# Side-chain changes in a minibinder against a Caulobacter Hint domain

The binder covered an exposed strand edge and an adjoining patch of loops and helix on a Hedgehog/Intein (Hint) domain-containing protein from Caulobacter. The fourth strand of this 88-residue minibinder paired with the edge, and its second helix lay across the patch. All structures and outcomes here were computed predictions, with nothing measured experimentally.

Target sequence: MLLKGTQIAVDATAFKPIECFQVGDPVSTAGLSLAWNEEFVQFSNGTGDAGPSSAIQLHAGNDSELIGSPEQYVLTSRGLVPMKDISPGDTLIQADGQDAEVLAATMEMLDLGMWSIATSQEFAVSIDKHLLVANGFVVADYALCLALQAGMLPTTISSAGQIA

Starting binder: VFDFEFLLELFDVDDEEEEEAEIDFNGKELRLYAYEEDGKYYIYIYDDDGDELVYRVNFLARDDEDDDETVSNIYKFVLLFFKEVFNQ

A model of the two together, with the target as the first chain:
């Protein structure tokens, strides 16, 4: 899950906040080749400011931030990793395949909206079409996050290919 | 933050009509608003004053020989979301 206001890529040049996506809306997706193509949202949910949520805040060397739930998977140089397991010195992958070093990672209790979107209404069966761009970073959609949490798909670099 | 009866109320919406209901959650009344439009389900939960969003879900409606597995997956998506956000 990602913080309300997180900018999700619609296409190569357009973004909108994660909470503004509805079913049937276009969204830019890829697999590990980072070949960005149009897919459509099939599932969206989120909260208002109801109660505290555990959040991980990542600050990267490109002066960008990513804030999400501990179990949100993000593409790194070592594969798909949940935000709770990311540390300073880890490398996040941007939409163009360029690296961004994590400078800080903090866990906070936030009274903020958390949102999820997915390109399927089923647990993902592959990574393809389930990677999104969030604040410039490559992340897993909700269907892929759930599949990874359940151990249904590999998180290893060998499955993700080598990232320079 | 929620229980099994709460989840059943979220998915017990008539597919042909807009519905508004008051639901009880831990002794607090919330306002549920649900409707289907253009093959899409929308479910909103607001506080008792109707002013603040508590939860929203939006998904594709299933209206014919749908797989019970697909309905079960939407339920799991919502359940697991609530578990992570509300530590349920």
């Amino acid at each position: 899950m990602l913080l309300k206001g997180t900018q999700i890529a619609v296409d190569a040049t357009a973004f909108k906040p994660i909470e503004c996506f509805q079913v049937g809306d276009p969204v830019s997706t890829a697999g590990l080749s980072l070949a960005w193509n149009e897919e459509f949202v099939q599932f969206s949910n989120g909260t208002g400011d109801a109660g505290p949520s555990s959040a991980i805040q990542l600050h990267a060397g490109n002066d960008s931030e990513l804030i999400g739930s501990p179990e949100q998977y993000v593409l790194t140089s070592r594969g798909l990793v949940p935000m709770k397991d990311i540390s300073p010195g880890d490398t996040l992958i941007q939409a163009d395949g360029q690296d961004a070093e994590v400078l800080a990672a903090t866990m906070e209790m936030l009274d903020l909206g958390m949102w999820s979107i997915a390109t399927s209404q089923e647990f993902a069966v592959s990574i393809d079409k389930h990677l999104l761009v969030a604040n410039g970073f490559v992340v897993a959609d909700y269907a892929l996050c759930l599949a990874l949490q359940a151990g249904m798909l590999p998180t290893t670099i060998s499955s993700a290919g080598q990232i320079a | 933050v929620f229980d099994f009866e709460f989840l059943l109320e979220l998915f017990d919406v008539d597919d042909e009509e807009e519905e508004e209901a008051e639901i009880d959650f831990n002794g607090k009344e919330l306002r549920l608003y649900a409707y289907e439009e253009d093959g899409k389900y929308y479910i909103y939960i607001y506080d008792d004053d109707g002013d603040e969003l508590v939860y929203r879900v939006n998904f594709l409606a299933r209206d014919d020989e749908d797989d019970d597995e697909t309905v079960s997956n939407i339920y799991k998506f919502v359940l697991l979301f609530f578990k992570e956000v509300f530590n349920q």

Each mutant was built from, and compared with, the best design so far, called the incumbent. All changes were in the binder.

## F59L+F77L

Phe59, in the pairing strand, only grazed the target. Phe77, in the second helix, sat among target Phe43, Gln121, Glu122, Phe123, Tyr142, Ala143 and Leu146.

The mutant ranked far worse. Leu59 engaged target Phe43 and Gln121, while Leu77 kept most of its site but lost Glu122 and Ala143. These modest shifts did not explain so large a drop.

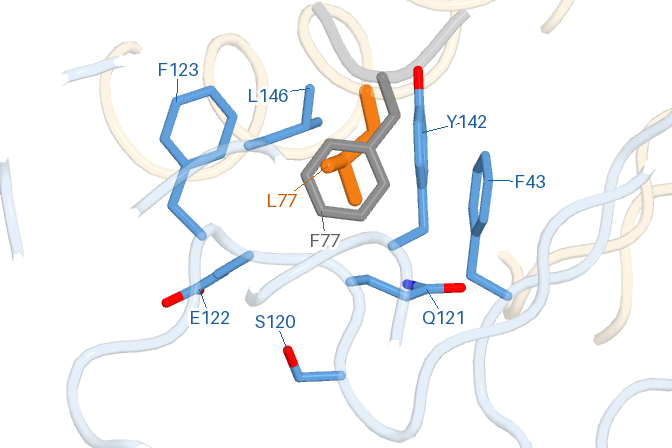
F77L beside target Phe43, Phe123 and Tyr142, with the old side chain gray, the new one orange and target residues blue. Dashes in these pictures mark polar contacts in a single prediction; only those that persist from model to model count as bonds in the text.

## R56E+F77H+F86W

Arg56, in the pairing strand, hydrogen-bonded to target Ser44 and the Phe21 backbone and lay against Trp115. Phe77 filled the largely hydrophobic patch, and Phe86 touched target Thr47.

Predicted affinity was much lower. Glu56 lost both bonds, Trp86 made no stable contact, and His77 reached only target Phe43. The more polar histidine probably suited this patch poorly, though its effect was not isolated.

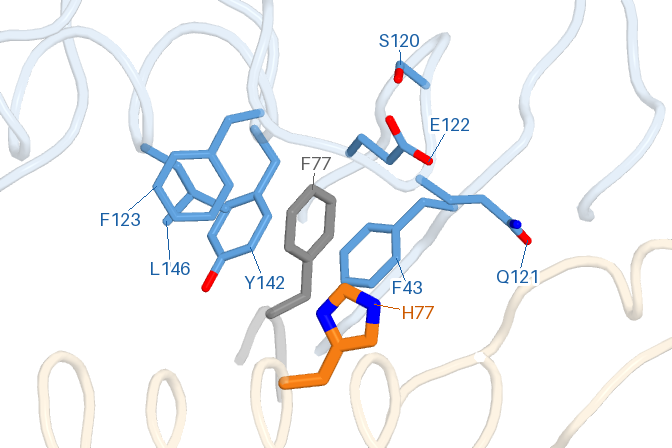
F77H with target Phe43, Phe123, Tyr142 and Leu146.

## R56I+F77N

This mutant again replaced Arg56, the partner of target Ser44 and Trp115, and Phe77, the helix's main contact with the patch.

By the model, it was far less likely to bind, and it could not be placed reliably on the target. A small polar amide among aromatic side chains was a plausible cause.

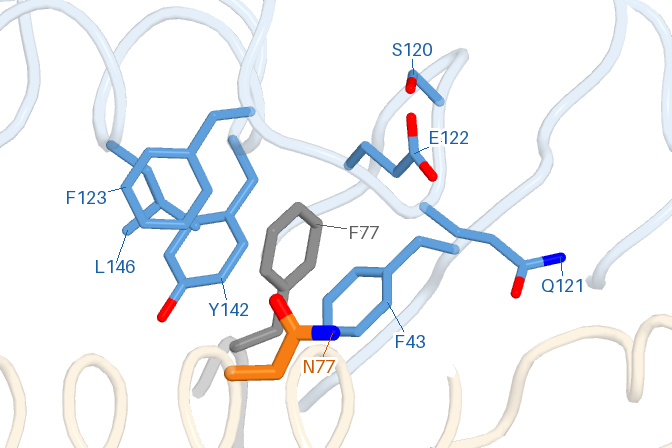
F77N with target Phe43, Phe123, Tyr142 and Leu146.

## N58S+L60P+I74A+K76E

In the strand, Asn58 hydrogen-bonded to the backbones of target Val23 and Ser44, and Leu60 touched Val23, Gln42 and Gln121. In the helix, Ile74 met target Gln121 and Lys76 met Phe123.

The result was far inferior by the score. Ser58 kept only the Ser44 pairing, and Pro60 lost the backbone bond to target Gln121. Proline lacks a backbone NH and may have distorted the strand's end.

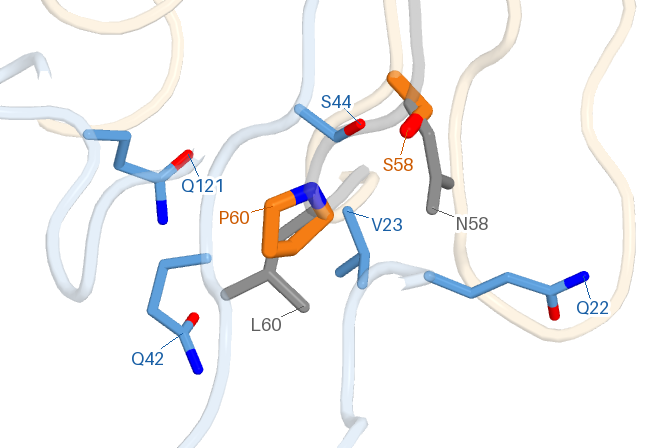
N58S+L60P near target Val23, Gln42, Ser44 and Gln121.

## R56H+N73Y+L80E+E84Y

Arg56 bonded to target Phe21 and Ser44. Along the helix, Asn73 touched target Glu122, Leu80 touched Leu146, and Glu84 rested on Met1 while bonding to Ser69 and Glu71.

This combination ranked much worse. His56 lost arginine's side-chain bonds, Tyr73 stayed on target Glu122, and Tyr84 reached Met114 and the Ser54 backbone. Glu80 put a charge against target Leu146, a likely mismatch, and several other helix contacts disappeared.

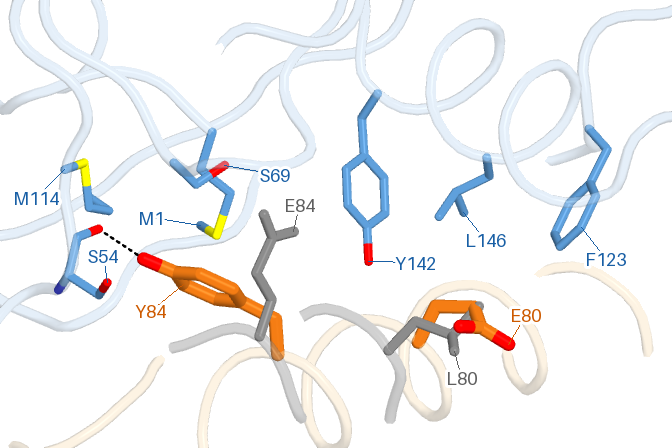
L80E+E84Y near target Met1, Ser69, Met114 and Leu146.

## E20K+Y55A+R56I+F77L

Glu20, in the first strand, had no stable target contact. Tyr55 hydrogen-bonded to target Asn45, Arg56 bonded to Phe21 and Ser44, and Phe77 occupied the hydrophobic patch.

Predicted affinity was higher, and this mutant became the incumbent. Lys20 stayed off the interface and Ala55 only brushed it. Ile56 kept the backbone pairing with target Gly46, and Leu77 retained nearly all of phenylalanine's neighbors. Binder Leu60 gained a backbone bond to target Gln42, so longer strand pairing may have offset the lost side-chain bonds.

Both R56I and F77L had appeared in poorer mutants, showing that their value could not be judged apart from the accompanying changes.

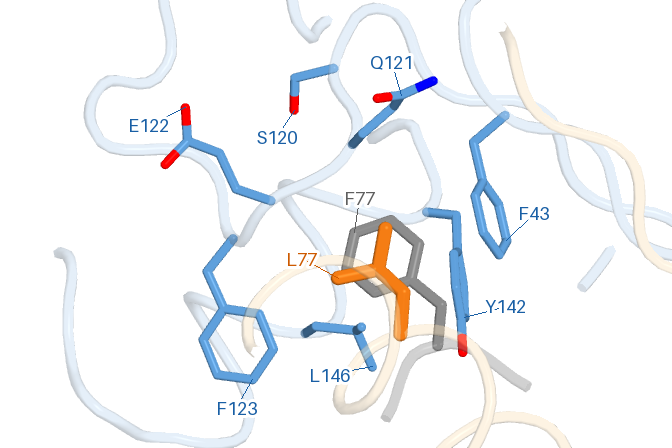
F77L with target Phe43, Phe123, Tyr142 and Leu146.

## V54G+N58Q

Val54, early in the pairing strand, lightly touched the target loop around Gly48. Asn58 paired with target Ser44.

The model rated binding far less likely. Gly54 bonded to target Gly48 and Gln58 reached Val23, but binder Leu60 lost its pairing with target Gln42, and Arg62 left Gln121. Flexible glycine may have loosened the strand, or the longer glutamine may have displaced it.

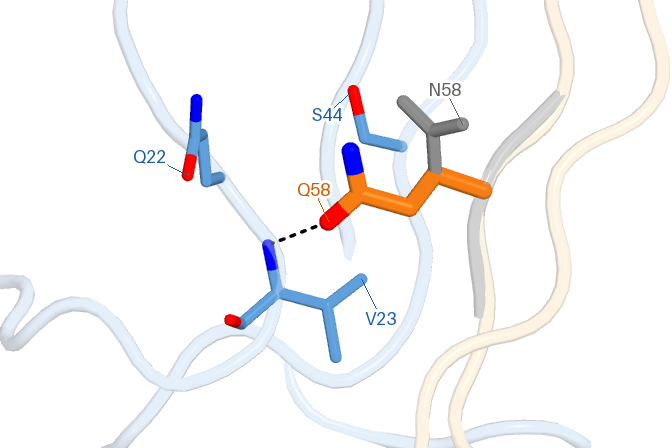
N58Q near target Gln22, Val23 and Ser44.

## K40L+N58F+R62A+L80K

Lys40, in the third strand, bonded to the target Val23 backbone, and Asn58 paired with Ser44. Loop residue Arg62 bonded to target Gln121, while Leu80 lay against Phe123 and Leu146.

By the score, the mutant was greatly inferior. Leu40 lost its hydrogen bond, Ala62 lost contact, and Lys80 kept only target Leu146. Phe58 moved onto target Phe43, and Ala55 replaced Ile56 as the partner of target Gly46, suggesting that the strand had slipped out of register.

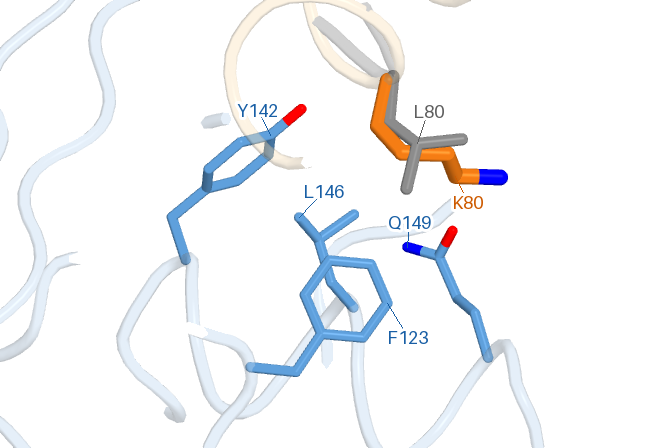
L80K near target Phe123, Tyr142 and Leu146.

## N58Y+L60E

Asn58 and Leu60 paired with target Ser44 and Gln42, respectively, and Leu60 also rested against Val23.

Predicted affinity fell sharply, and the model found no dependable binding arrangement. A bulky ring on the paired strand, or a charge beside target Val23, could have been responsible.

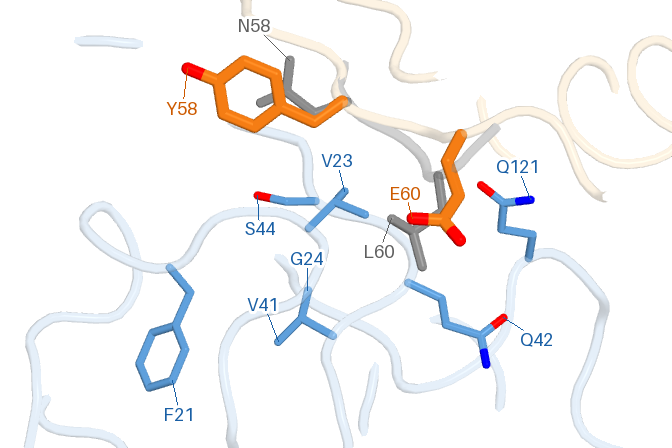
N58Y+L60E near target Val23, Gln42 and Ser44.

## L53E+A55V+L60M+E84P

Loop residue Leu53 made no lasting contact, and Ala55 skimmed target Gly46 and Thr47. Leu60 met target Val23 and Gln42, while Glu84 touched Met1 and bonded to Ser69.

The mutant ranked far worse, and its position on the target was uncertain. Proline may have disrupted the second helix, although the other changes could have contributed.

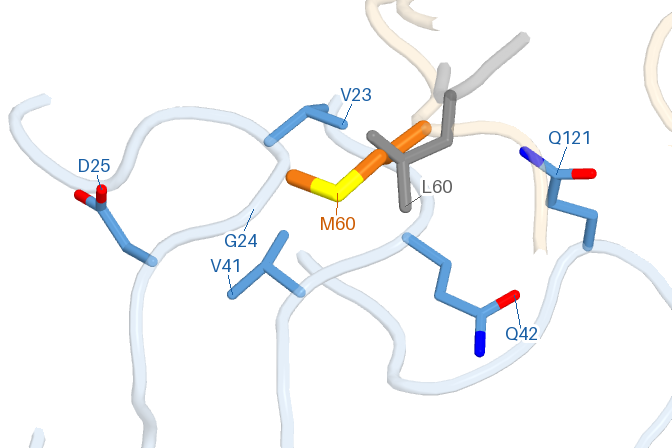
L60M, laid onto the incumbent's pose, near target Val23, Gln42 and Gln121.

## I56L+N58S+L77R+E84L

Ile56 and Asn58 paired with target Gly46 and Ser44. Leu77 sat among target Phe43, Phe123, Tyr142 and Leu146, and Glu84 contacted Met1 and Ser69.

Binding was much less likely by the model, which produced no trustworthy complex. Placing charged Arg77 in the hydrophobic patch was a likely cause, consistent with the histidine and asparagine mutants.

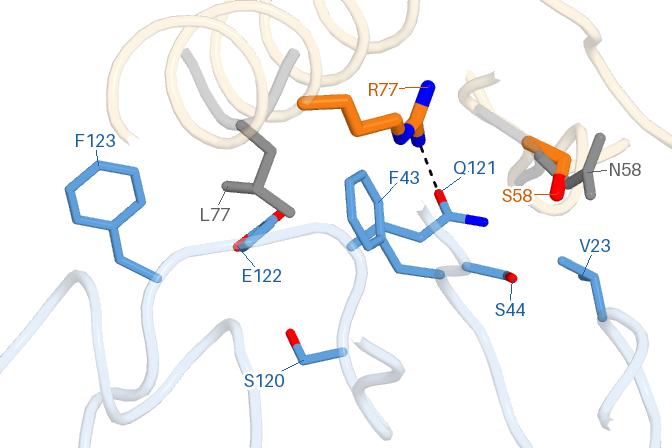
N58S+L77R near target Phe43, Ser44 and Phe123.

## V57A+L60Y+N73D+V78E

Val57 in the strand and Val78 in the helix both touched target Phe43. Leu60 met target Val23 and Gln42, and Asn73 hydrogen-bonded to Glu122.

Predicted affinity was far lower, with no reliable placement. The changes probably stripped nonpolar cover from target Phe43, and Asp73 may have repelled target Glu122.

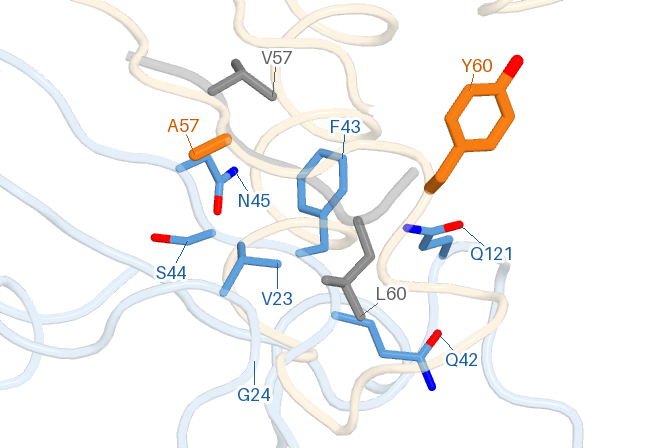
V57A+L60Y, laid onto the incumbent's pose, near target Val23, Gln42 and Phe43.

## D67R+I74V+Q88N

Ile74, in the second helix, touched target Gln121. Asp67, earlier in that helix, and terminal Gln88 had no stable target contacts.

This mutant ranked better and became the incumbent. Val74 touched target Phe43 as well as Gln121, while Arg67 and Asn88 stayed clear. Binder Arg62 gained a salt bridge to target Glu122, and Ile56 reached Trp115, although Lys40 and Asn73 lost hydrogen bonds. The smaller valine may have let the helix settle differently, but no change was tested alone.

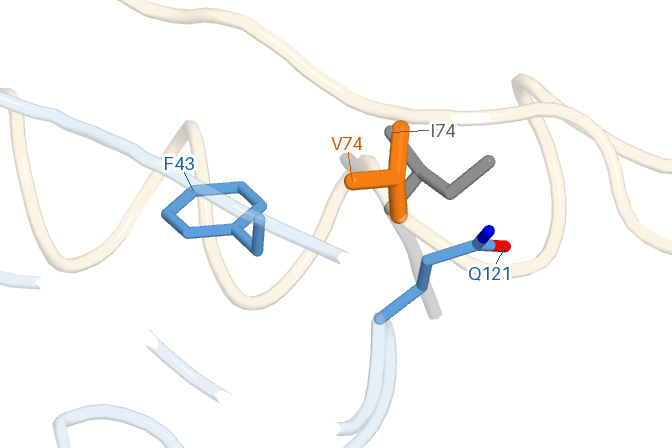
I74V beside target Phe43 and Gln121.

## V54L+D64E

Val54 grazed target Gly46, Thr47 and Gly48, and loop residue Asp64 made no consistent contact.

The mutant was inferior by the score. Leu54 remained marginal and Glu64 stayed off the target. Binder Ile56 lost target Trp115, while Lys40 regained its bond to Val23. This exchange did not clearly explain the decline.

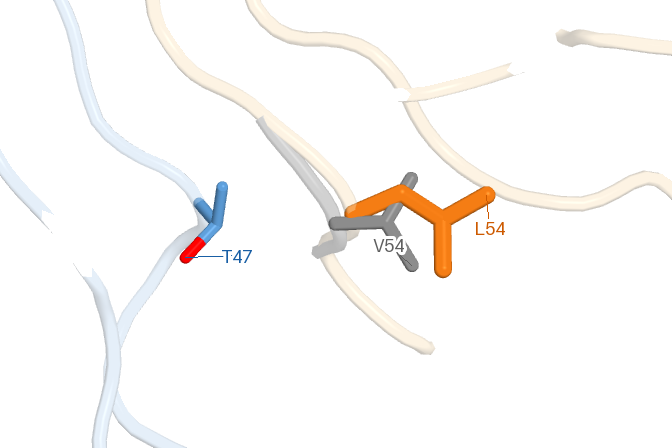
V54L beside target Thr47.

## F4E+E84M

Phe4, in the first helix, had no stable target contact. Glu84 touched target Met1 and now hydrogen-bonded to Tyr142.

Predicted affinity rose, and both changes were kept. Glu4 remained off the interface, and Met84 stayed against target Met1 without the hydrogen bond. Binder Phe59 regained target Phe43, and Glu65 bonded to Gln121. Flexible, nonpolar methionine may have suited the site, but its effect was not separated from that of F4E.

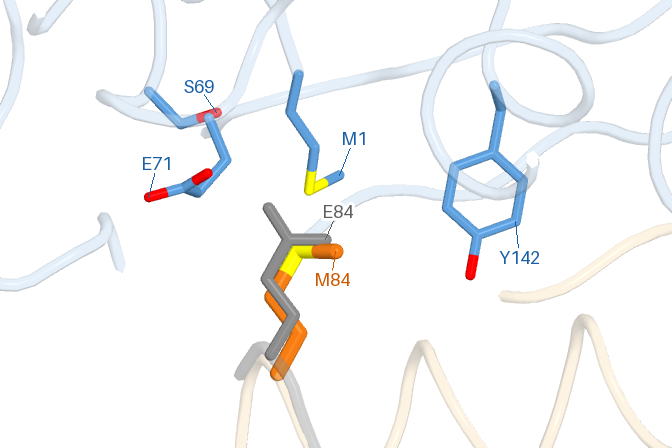
E84M near target Met1, Ser69, Glu71 and Tyr142.

## The final design

The best design carried F4E+E20K+Y55A+R56I+D67R+I74V+F77L+E84M+Q88N. It ranked far better than the start, and its interface was predicted with confidence.

Final binder: VFDEEFLLELFDVDDEEEEKAEIDFNGKELRLYAYEEDGKYYIYIYDDDGDELVAIVNFLARDDEDRDETVSNVYKLVLLFFKMVFNN

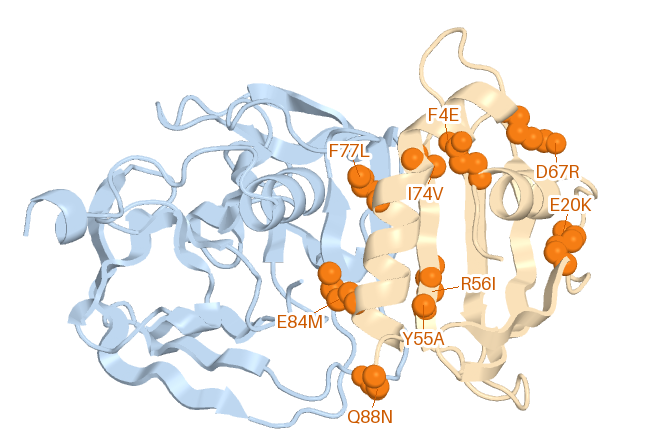
The final complex, with the target pale blue, the binder pale orange and side chains differing from the start as orange spheres.

## What the predictions favor

The predictions favored a strand that paired binder Ile56, Asn58 and Leu60 with target Gly46, Ser44 and Gln42. Every mutant that replaced Asn58 or Leu60 ranked far worse, although each carried other changes.

The hydrophobic patch favored nonpolar side chains. Binder Val57, Phe59 and Val78 covered target Phe43, Leu77 occupied the site among Phe43, Phe123, Tyr142 and Leu146, and Leu80 met Phe123 and Leu146. Binder Phe81 and Met84 rested on target Met1. At the rim, polar Arg62, Glu65 and Asn73 engaged target Gln121, with Arg62 also pairing its charge with Glu122.

The predictions argued against polar or charged residues at binder positions 77, 78 and 80, aromatic rings at 58, and proline or glycine in the contacting strand, as well as proline in the contacting helix. Because changes always came in groups, these preferences remained inferences.